# A nanobody against a Thermococcaceae nucleotidyltransferase domain protein

The target is a polymerase beta nucleotidyltransferase domain-containing protein from Thermococcaceae; the sequence used may be one domain of it.

Target sequence: MEIEEKIRKALEGHHEIIFAYLHGSFLVTEGFMDIDIAVYVDDSVRDYLEYELSLAVELERMIGKDVDVRVLNDAPPAFRYRAIKGKVILDRDPEVRLNFIERTVWEYLDYEPLERRMREEFLSSIKRV

Starting nanobody (VHH), 124 residues: QVQLVESGGGLVQPGGSLRLSCAASGFSFSQLSVAWFRQAPGKEREGVSWLRRKGGKKTYVDSVKDRFTISRHNANNTVYLQMNMLKPEDTAIYYCAATSYSASYLEEDDFSYWGQGTQVTVSS

Modelled complex:
């Protein structure tokens, strides 16, 4: 709770972040927590690797726990799919985020053929609702 | 951009040793987690050894524990996999991979950068 709020406030200061997820096995235990943050950024970010490492260092300094940061813009479909099942902690543009979710589900299903058939059935049920 | 190039593969007799090298350009290995994966013919690619970017913790899959050693040499921006007591079961293409993630367990799709692979063959 308090750590999540510190993260949210830090990310709010980063105007290049369009939306962000807290994901992975976020274990709330005393003293030791692995924190996974996925961010979707605008085109002002030129080097995703340097950005990921720099932001991770900043967040670790603020909260005293290990933080991993991944930019979603170029992440593999399987990774993006895991990330969007996490918790939204920043969302400056819900339409961009929803479009990202749709693209991610489609690309994941193409990457994983069995999941593709299940996704097609799922989308058909949503459209009827 | 980060480029990884493996070398050091070859043919070796059972019980022999090889040292694989992974040279990086475009970024420093000191800032990345690095792993070795391998893919035997007809099998899925599997992780073999990992070196976390933070703390430098080394982990190994049980089948290679005490036989393989991963190490990082920052002066030449190279990661090594020393493979001792090689068995026919170790025959595979070995890949070097890197990521900015530092988590204790890293899945294959957590790795952003991959080498082309180097063949290791252990003939019985």
């Amino acid at each position: 709770m308090e750590i999540e709020e510190k993260i949210r406030k830090a990310l709010e200061g980063h105007h290049e972040i369009i939306f962000a997820y807290l994901h992975g096995s976020f274990l709330v235990t005393e003293g030791f927590m692995d924190i996974d943050i996925a961010v979707y950024v605008d085109d002002s970010v030129r080097d995703y690797l340097e950005y990921e490492l720099s932001l991770a260092v900043e967040l670790e300094r603020m909260i005293g726990k290990d933080v991993d940061v991944r930019v979603l813009n170029d992440a593999p479909p399987a990774f993006r799919y895991r990330a969007i099942k996490g918790k939204v902690i920043l969302d400056r543009d819900p339409e961009v985020r929803l479009n990202f979710i749709e693209r991610t589900v489609w690309e994941y299903l193409d990457y994983e053929p069995l999941e593709r058939r299940m996704r097609e059935e799922f989308l058909s049920s949503i459209k009827r609702v | 951009q980060v480029q990884l190039v493996e070398s050091g593969g070859g043919l070796v007799q059972p019980g022999g040793s090889l040292r694989l090298s992974c040279a990086a350009s475009g970024f420093s290995f000191s800032q990345l987690s690095v792993a070795w994966f391998r893919q035997a013919p007809g099998k899925e690619r599997e992780g073999v050894s990992w070196l976390r970017r933070k703390g430098g913790k080394k982990t190994y899959v049980d089948s290679v524990k005490d036989r393989f050693t991963i190490s990082r040499h920052n002066a030449n921006n190279t990661v090594y996999l020393q493979m001792n007591m090689l068995k026919p079961e170790d025959t595979a293409i070995y890949y070097c991979a890197a990521t900015s993630y530092s988590a204790s367990y890293l899945e294959e799709d957590d790795f952003s950068y991959w080498g082309q692979g180097t063949q290791v063959t252990v003939s019985s």

Numbering runs sequentially along each chain and follows no antibody scheme. All structures and binding outcomes here are computed predictions, not experimental measurements.

The site on the target comprises a helical face (L49, E50, E52, L53, A56, E60), a strand from V67 to R70, a second helical patch (A78, F79, R82) and loop residues D34, D66 and P76. In the starting model, the binder's CDR1 rests on the helical leucines, CDR2 reaches target E60 and D66, and CDR3 spans the strand and both helical regions. Each design is compared with the parent sequence, the best one up to that point.

## R53L

There is reason to expect that R53L makes binding much weaker. In CDR2, R53 lies against target L53, whereas the leucine variant cannot be placed reliably. Leucine might seem a natural partner for leucine, but the nearby target E60 and D68 may favor a long, positively charged side chain. R53 stays.

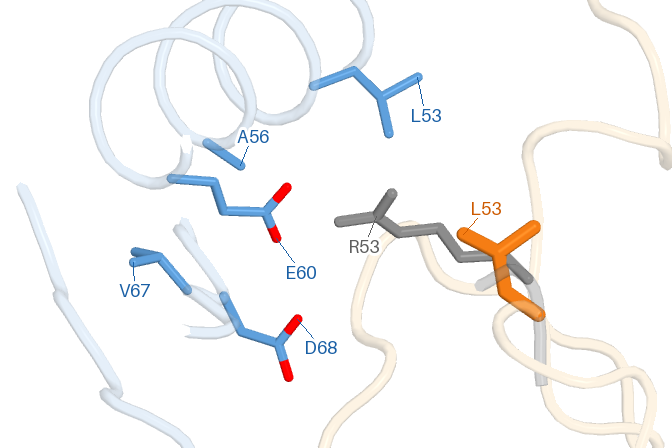
R53L near target L53, A56, E60, V67 and D68, with the old side chain gray, the new one orange and target residues blue. Dashes in these pictures mark polar contacts in a single prediction; some don't hold up in repeat predictions, and the text doesn't count them.

## S100T

Given S100T, predicted binding drops. S100 in CDR3 hydrogen-bonds to target E52 and sits against target L53; with threonine, the binding geometry becomes uncertain. Threonine keeps the hydroxyl, so its added methyl group may be hard to accommodate. Serine is retained.

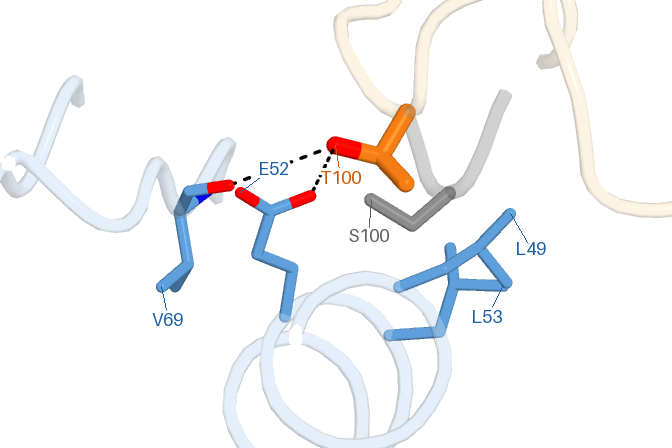
S100T with target L49, E52, L53 and V69.

## K54T+Y101F

K54T+Y101F seems to hurt modelled binding. K54 in CDR2 forms salt bridges with target E60 and D66, while Y101 in CDR3 covers target D68, V69, R70 and F79. The variant yields no dependable arrangement. Losing the lysine's charge is a plausible cost, but it cannot be separated from losing the tyrosine's hydroxyl. Neither substitution is kept.

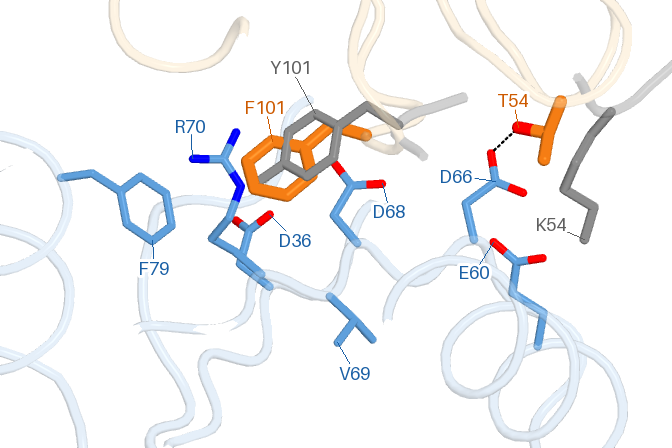
K54T+Y101F with target D36, E60, D66, D68, V69, R70 and F79.

## Q31R+K58T

The predicted interaction with the target benefits from Q31R+K58T. Q31 in CDR1 only grazes target L53, whereas R31 rests on it and forms a salt bridge with target E50. Position 58 in CDR2 makes no lasting contact before or after. Elsewhere, binder R53 gains a salt bridge to target D68, and binder R52 loses its bridge to target D66.

Arginine's hydrocarbon stem and charged tip plausibly suit a leucine beside a glutamate, although this design does not isolate that contribution. Both substitutions enter the parent sequence.

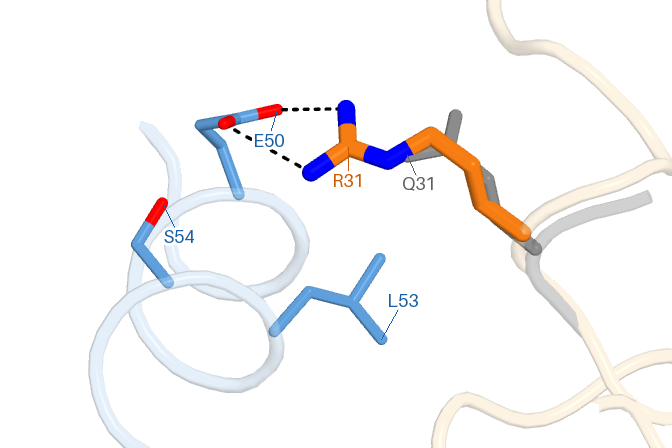
Q31R with target E50, L53 and S54.

## Y101D

With Y101D, computed target engagement is greatly reduced. A ring lying on target D68, R70 and F79 gives way to a carboxylate close to target D36 and D68. Binder A103 also loses its backbone hydrogen bond to target D68, though binder R52 gains a salt bridge with target D34. Repulsion and lost packing probably outweigh that gain, and the substitution is dropped.

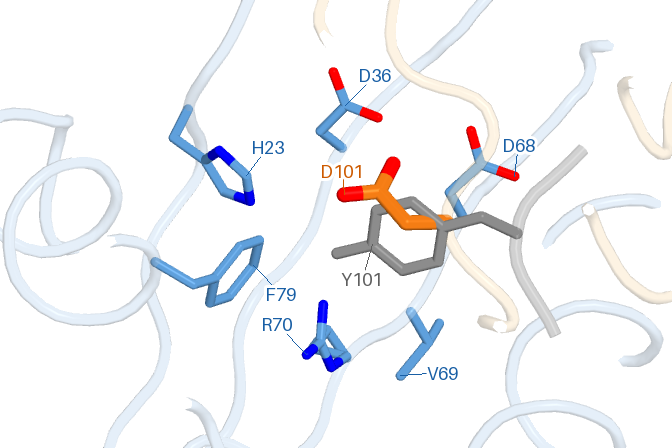
Y101D with target H23, D36, D68, V69, R70 and F79.

## A103R

In predicted binding, A103R is probably indistinguishable from the parent sequence. This CDR3 position keeps its backbone hydrogen bond to target D68, and arginine adds contact with target D34 and a salt bridge to target D36. However, it also approaches the like-charged target R82, and binder R53 loses its bridge to target D68. The gains and costs may cancel. A103 stays.

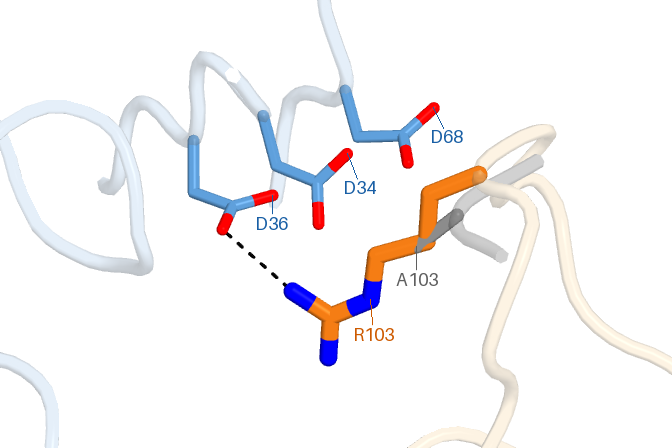
A103R with target D34, D36 and D68.

## S100Y

S100Y is expected to make binding much weaker. Where serine fits against target E52 and L53, tyrosine leaves the complex without a trustworthy placement. Together with the threonine result, this suggests that a hydroxyl is not enough and that space is limited. S100 remains.

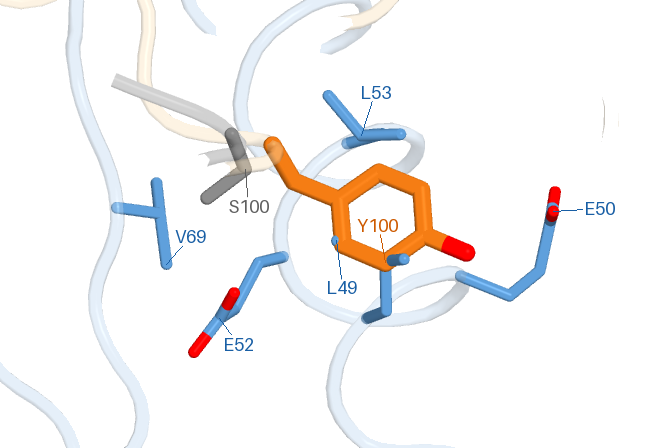
S100Y laid onto the parent sequence's pose, with target L49, E50, E52, L53 and V69.

## Y101L

Given Y101L, predicted binding rises. Leucine preserves the tyrosine's contacts with target D68 and R70 but gives up the one with target F79. The contacts alone do not explain the gain; a smaller nonpolar side chain may simply settle more easily against the strand. L101 joins the parent sequence.

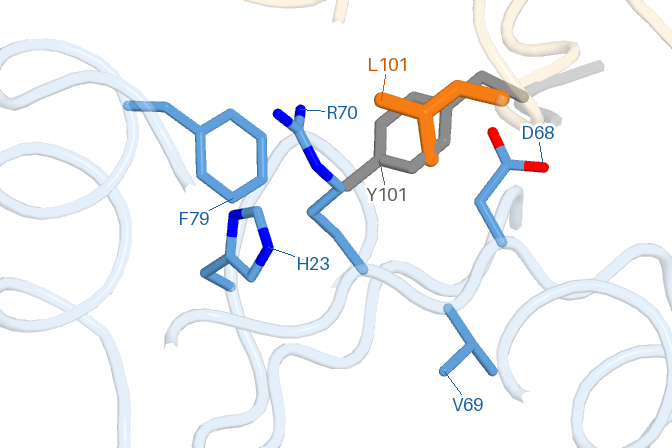
Y101L with target H23, D68, V69, R70 and F79.

## S100V+Y113V

S100V+Y113V seems to hurt modelled binding severely. In the parent's CDR3, S100 hydrogen-bonds to target E52 and Y113 leans on target L49; the variant has no well-defined position on the target. Valine removes the hydroxyl at one site and the aromatic ring at the other, and either loss could be responsible. Both substitutions are discarded.

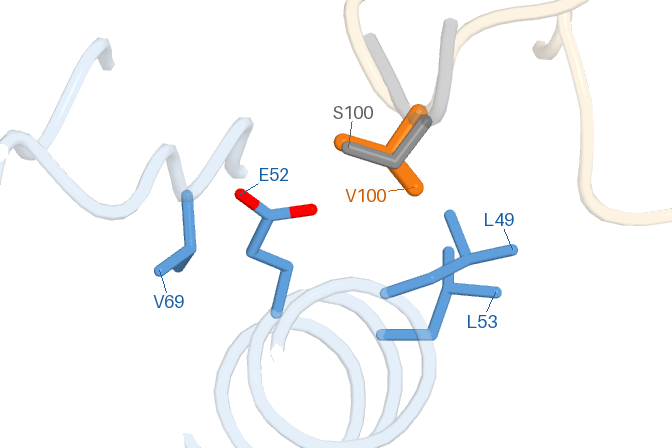
S100V with target L49, E52, L53 and V69.

## R31L

The predicted interaction suffers with R31L. Leucine cannot form arginine's salt bridge to target E50, and it only brushes target L53, on which arginine rests. This single substitution supports the inference that R31 contributes to the gain from Q31R+K58T. Arginine is retained.

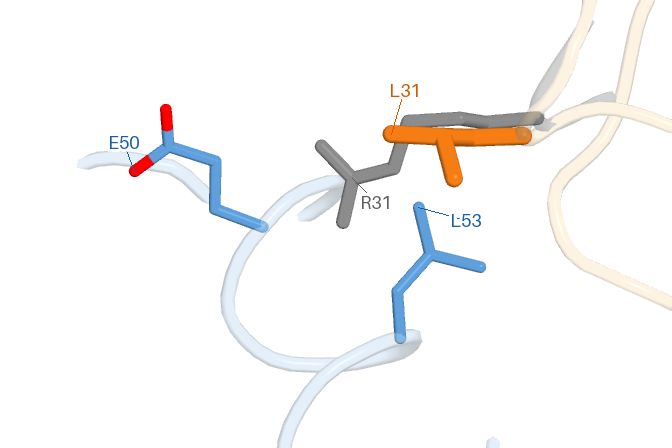
R31L with target E50 and L53.

## F27M+L101N

Computed target engagement is sharply reduced by F27M+L101N. In CDR1, methionine touches target L49 and L53 just as phenylalanine does. N101 stays against target D68 but loses leucine's contact with target R70, while binder D109 gains a backbone hydrogen bond to that arginine. A short polar residue at 101 is a plausible cause, echoing Y101D, but the loss of the ring at 27 may also matter. Neither substitution is carried forward.

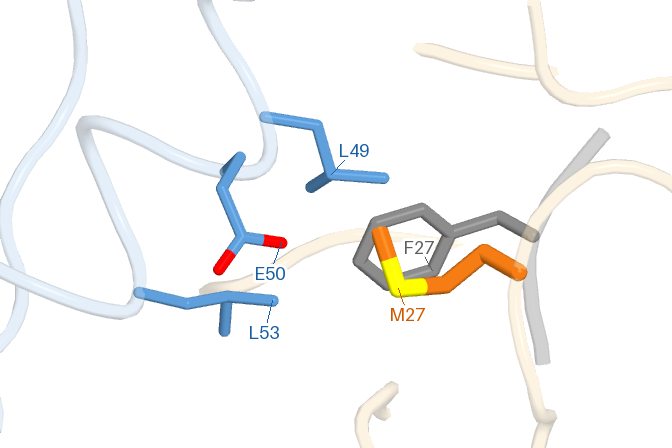
F27M with target L49, E50 and L53.

## R31K+L32G

The R31K+L32G design is predicted to bind far more loosely than the parent sequence. In the parent's CDR1, R31 engages target E50 and L53 while L32 lies on target L49; the variant's contacts are too uncertain to read. Lysine conserves the charge but not the shape of arginine, and glycine removes a nonpolar side chain and may loosen the loop. Their effects cannot be separated, and both are set aside.

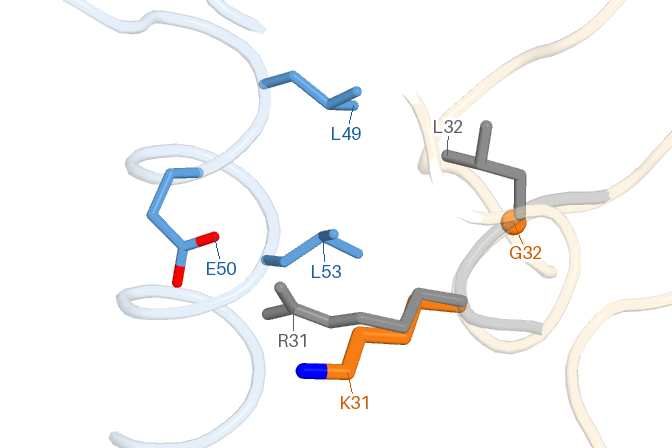
R31K+L32G laid onto the parent sequence's pose, with target L49, E50 and L53.

## L101W

There is reason to expect that L101W makes binding weaker. Tryptophan extends leucine's contacts with target D68 and R70 to D36, V69 and F79, and hydrogen-bonds to the V69 backbone. Binder T99 gains a hydrogen bond to target R70, but binder D109 loses its salt bridge with target R82. The bulky ring may shift CDR3 at a cost that its wider footprint does not repay. L101 stays.

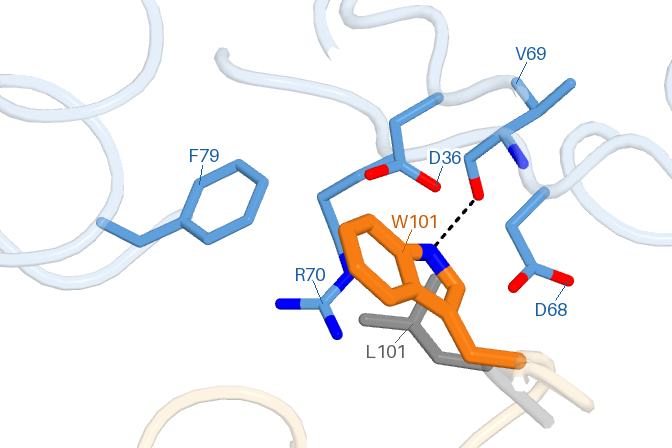
L101W with target D36, D68, V69, R70 and F79.

## S102A

Given S102A, predicted binding stays about level. Alanine gives up the side-chain hydrogen bond from this CDR3 position to target D68 but keeps the backbone one. The hydroxyl therefore appears dispensable. With no clear gain, the parent sequence keeps S102.

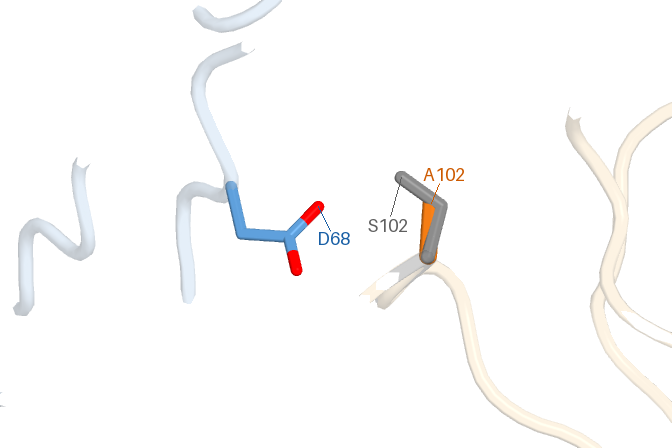
S102A with target D68.

## E107R

E107R seems to help modelled binding. E107 in CDR3 pairs with target R82 in the starting model, but has no persistent target contact in the current parent sequence. R107 lies against target R82 despite their like charges, and binder D109 gains contact with target F79.

Arginines can stack, and binder D109 and D110, both paired with target R82, may offset the repulsion, though the contacts do not settle the explanation. R107 enters the parent sequence.

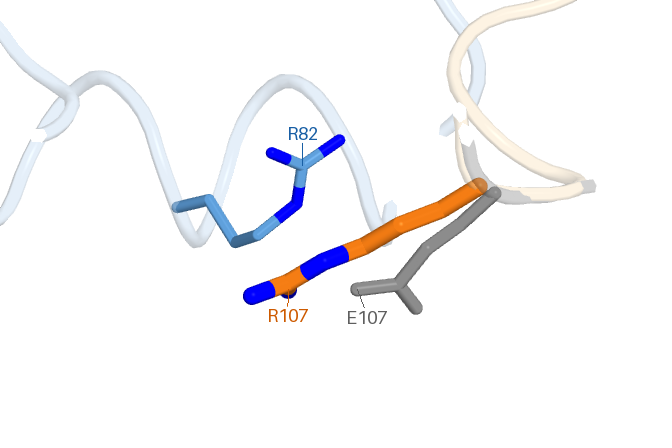
E107R with target R82.

## S100H+S104I

The predicted interaction suffers greatly with S100H+S104I. Histidine keeps serine's contacts with target E52 and L53, reaches target L49 and hydrogen-bonds to the backbone of target V69. Further along CDR3, S104 only skims target D34, whereas I104 makes a backbone hydrogen bond to it and rests on target M33.

Meanwhile, binder R31 and R53 lose their packing against target L53, and binder L32 leaves target L49. A larger residue at 100 may pry CDR1 and CDR2 from the helix, although isoleucine could share responsibility. Neither substitution is kept.

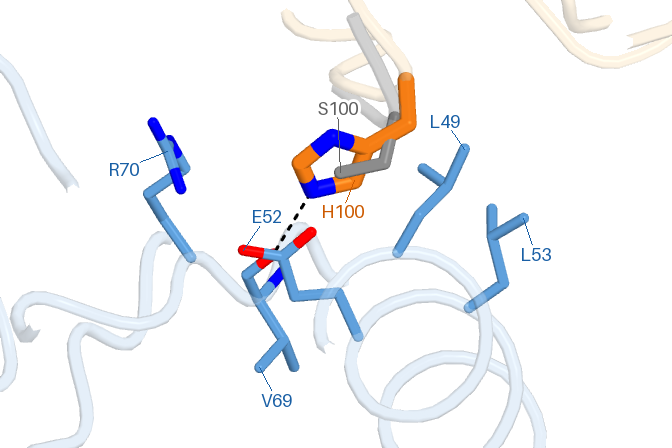
S100H with target L49, E52, L53, V69 and R70.

## The final design

The best design overall carries Q31R+K58T+Y101L+E107R. It is predicted to bind far better than the starting nanobody, with moderate confidence in the modelled interface.

Final sequence: QVQLVESGGGLVQPGGSLRLSCAASGFSFSRLSVAWFRQAPGKEREGVSWLRRKGGKTTYVDSVKDRFTISRHNANNTVYLQMNMLKPEDTAIYYCAATSLSASYLREDDFSYWGQGTQVTVSS

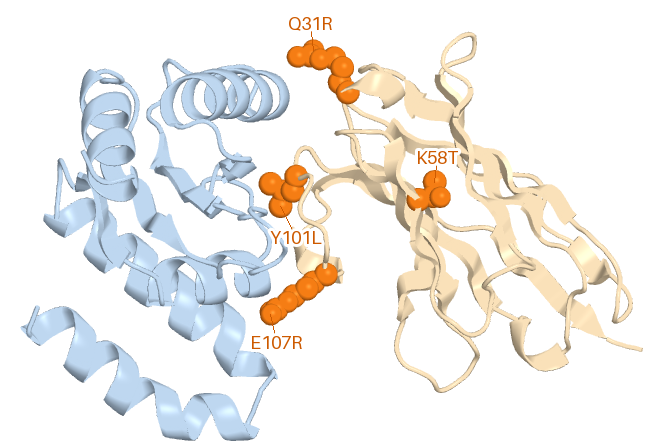
The whole final complex, with the target pale blue, the binder pale orange and the side chains of Q31R, K58T, Y101L and E107R as orange spheres.

## What the target favors in a binder

On the helical face, the predictions favor nonpolar cover for target L49 and L53, supplied by binder F27, L32 and Y113, bordered by long, positively charged side chains. Binder R31 and R53 each combine packing with a salt bridge, and leucine replaces neither. Binder K54 pairs with target E60 and D66. The evidence for F27, L32, K54 and Y113 is less direct, since each is changed only alongside another residue.

Near the strand, the predictions favor a close fit over a large footprint. Binder position 100 does best as a small serine bonded to target E52, and 101 as a medium-sized, nonpolar leucine. Positions 102 and 103 hold target D68 through the backbone and tolerate the substitutions tried. Around target R70 and R82, the favored arrangement places binder R107 alongside D109, D110 and S112, these last three being untested by substitution.

The predictions argue against branching or bulk at binder position 100, an acid or a very large ring at 101, and removing positive charge at 31 or 53. They also caution against adding contacts at one position at the expense of those elsewhere in the interface.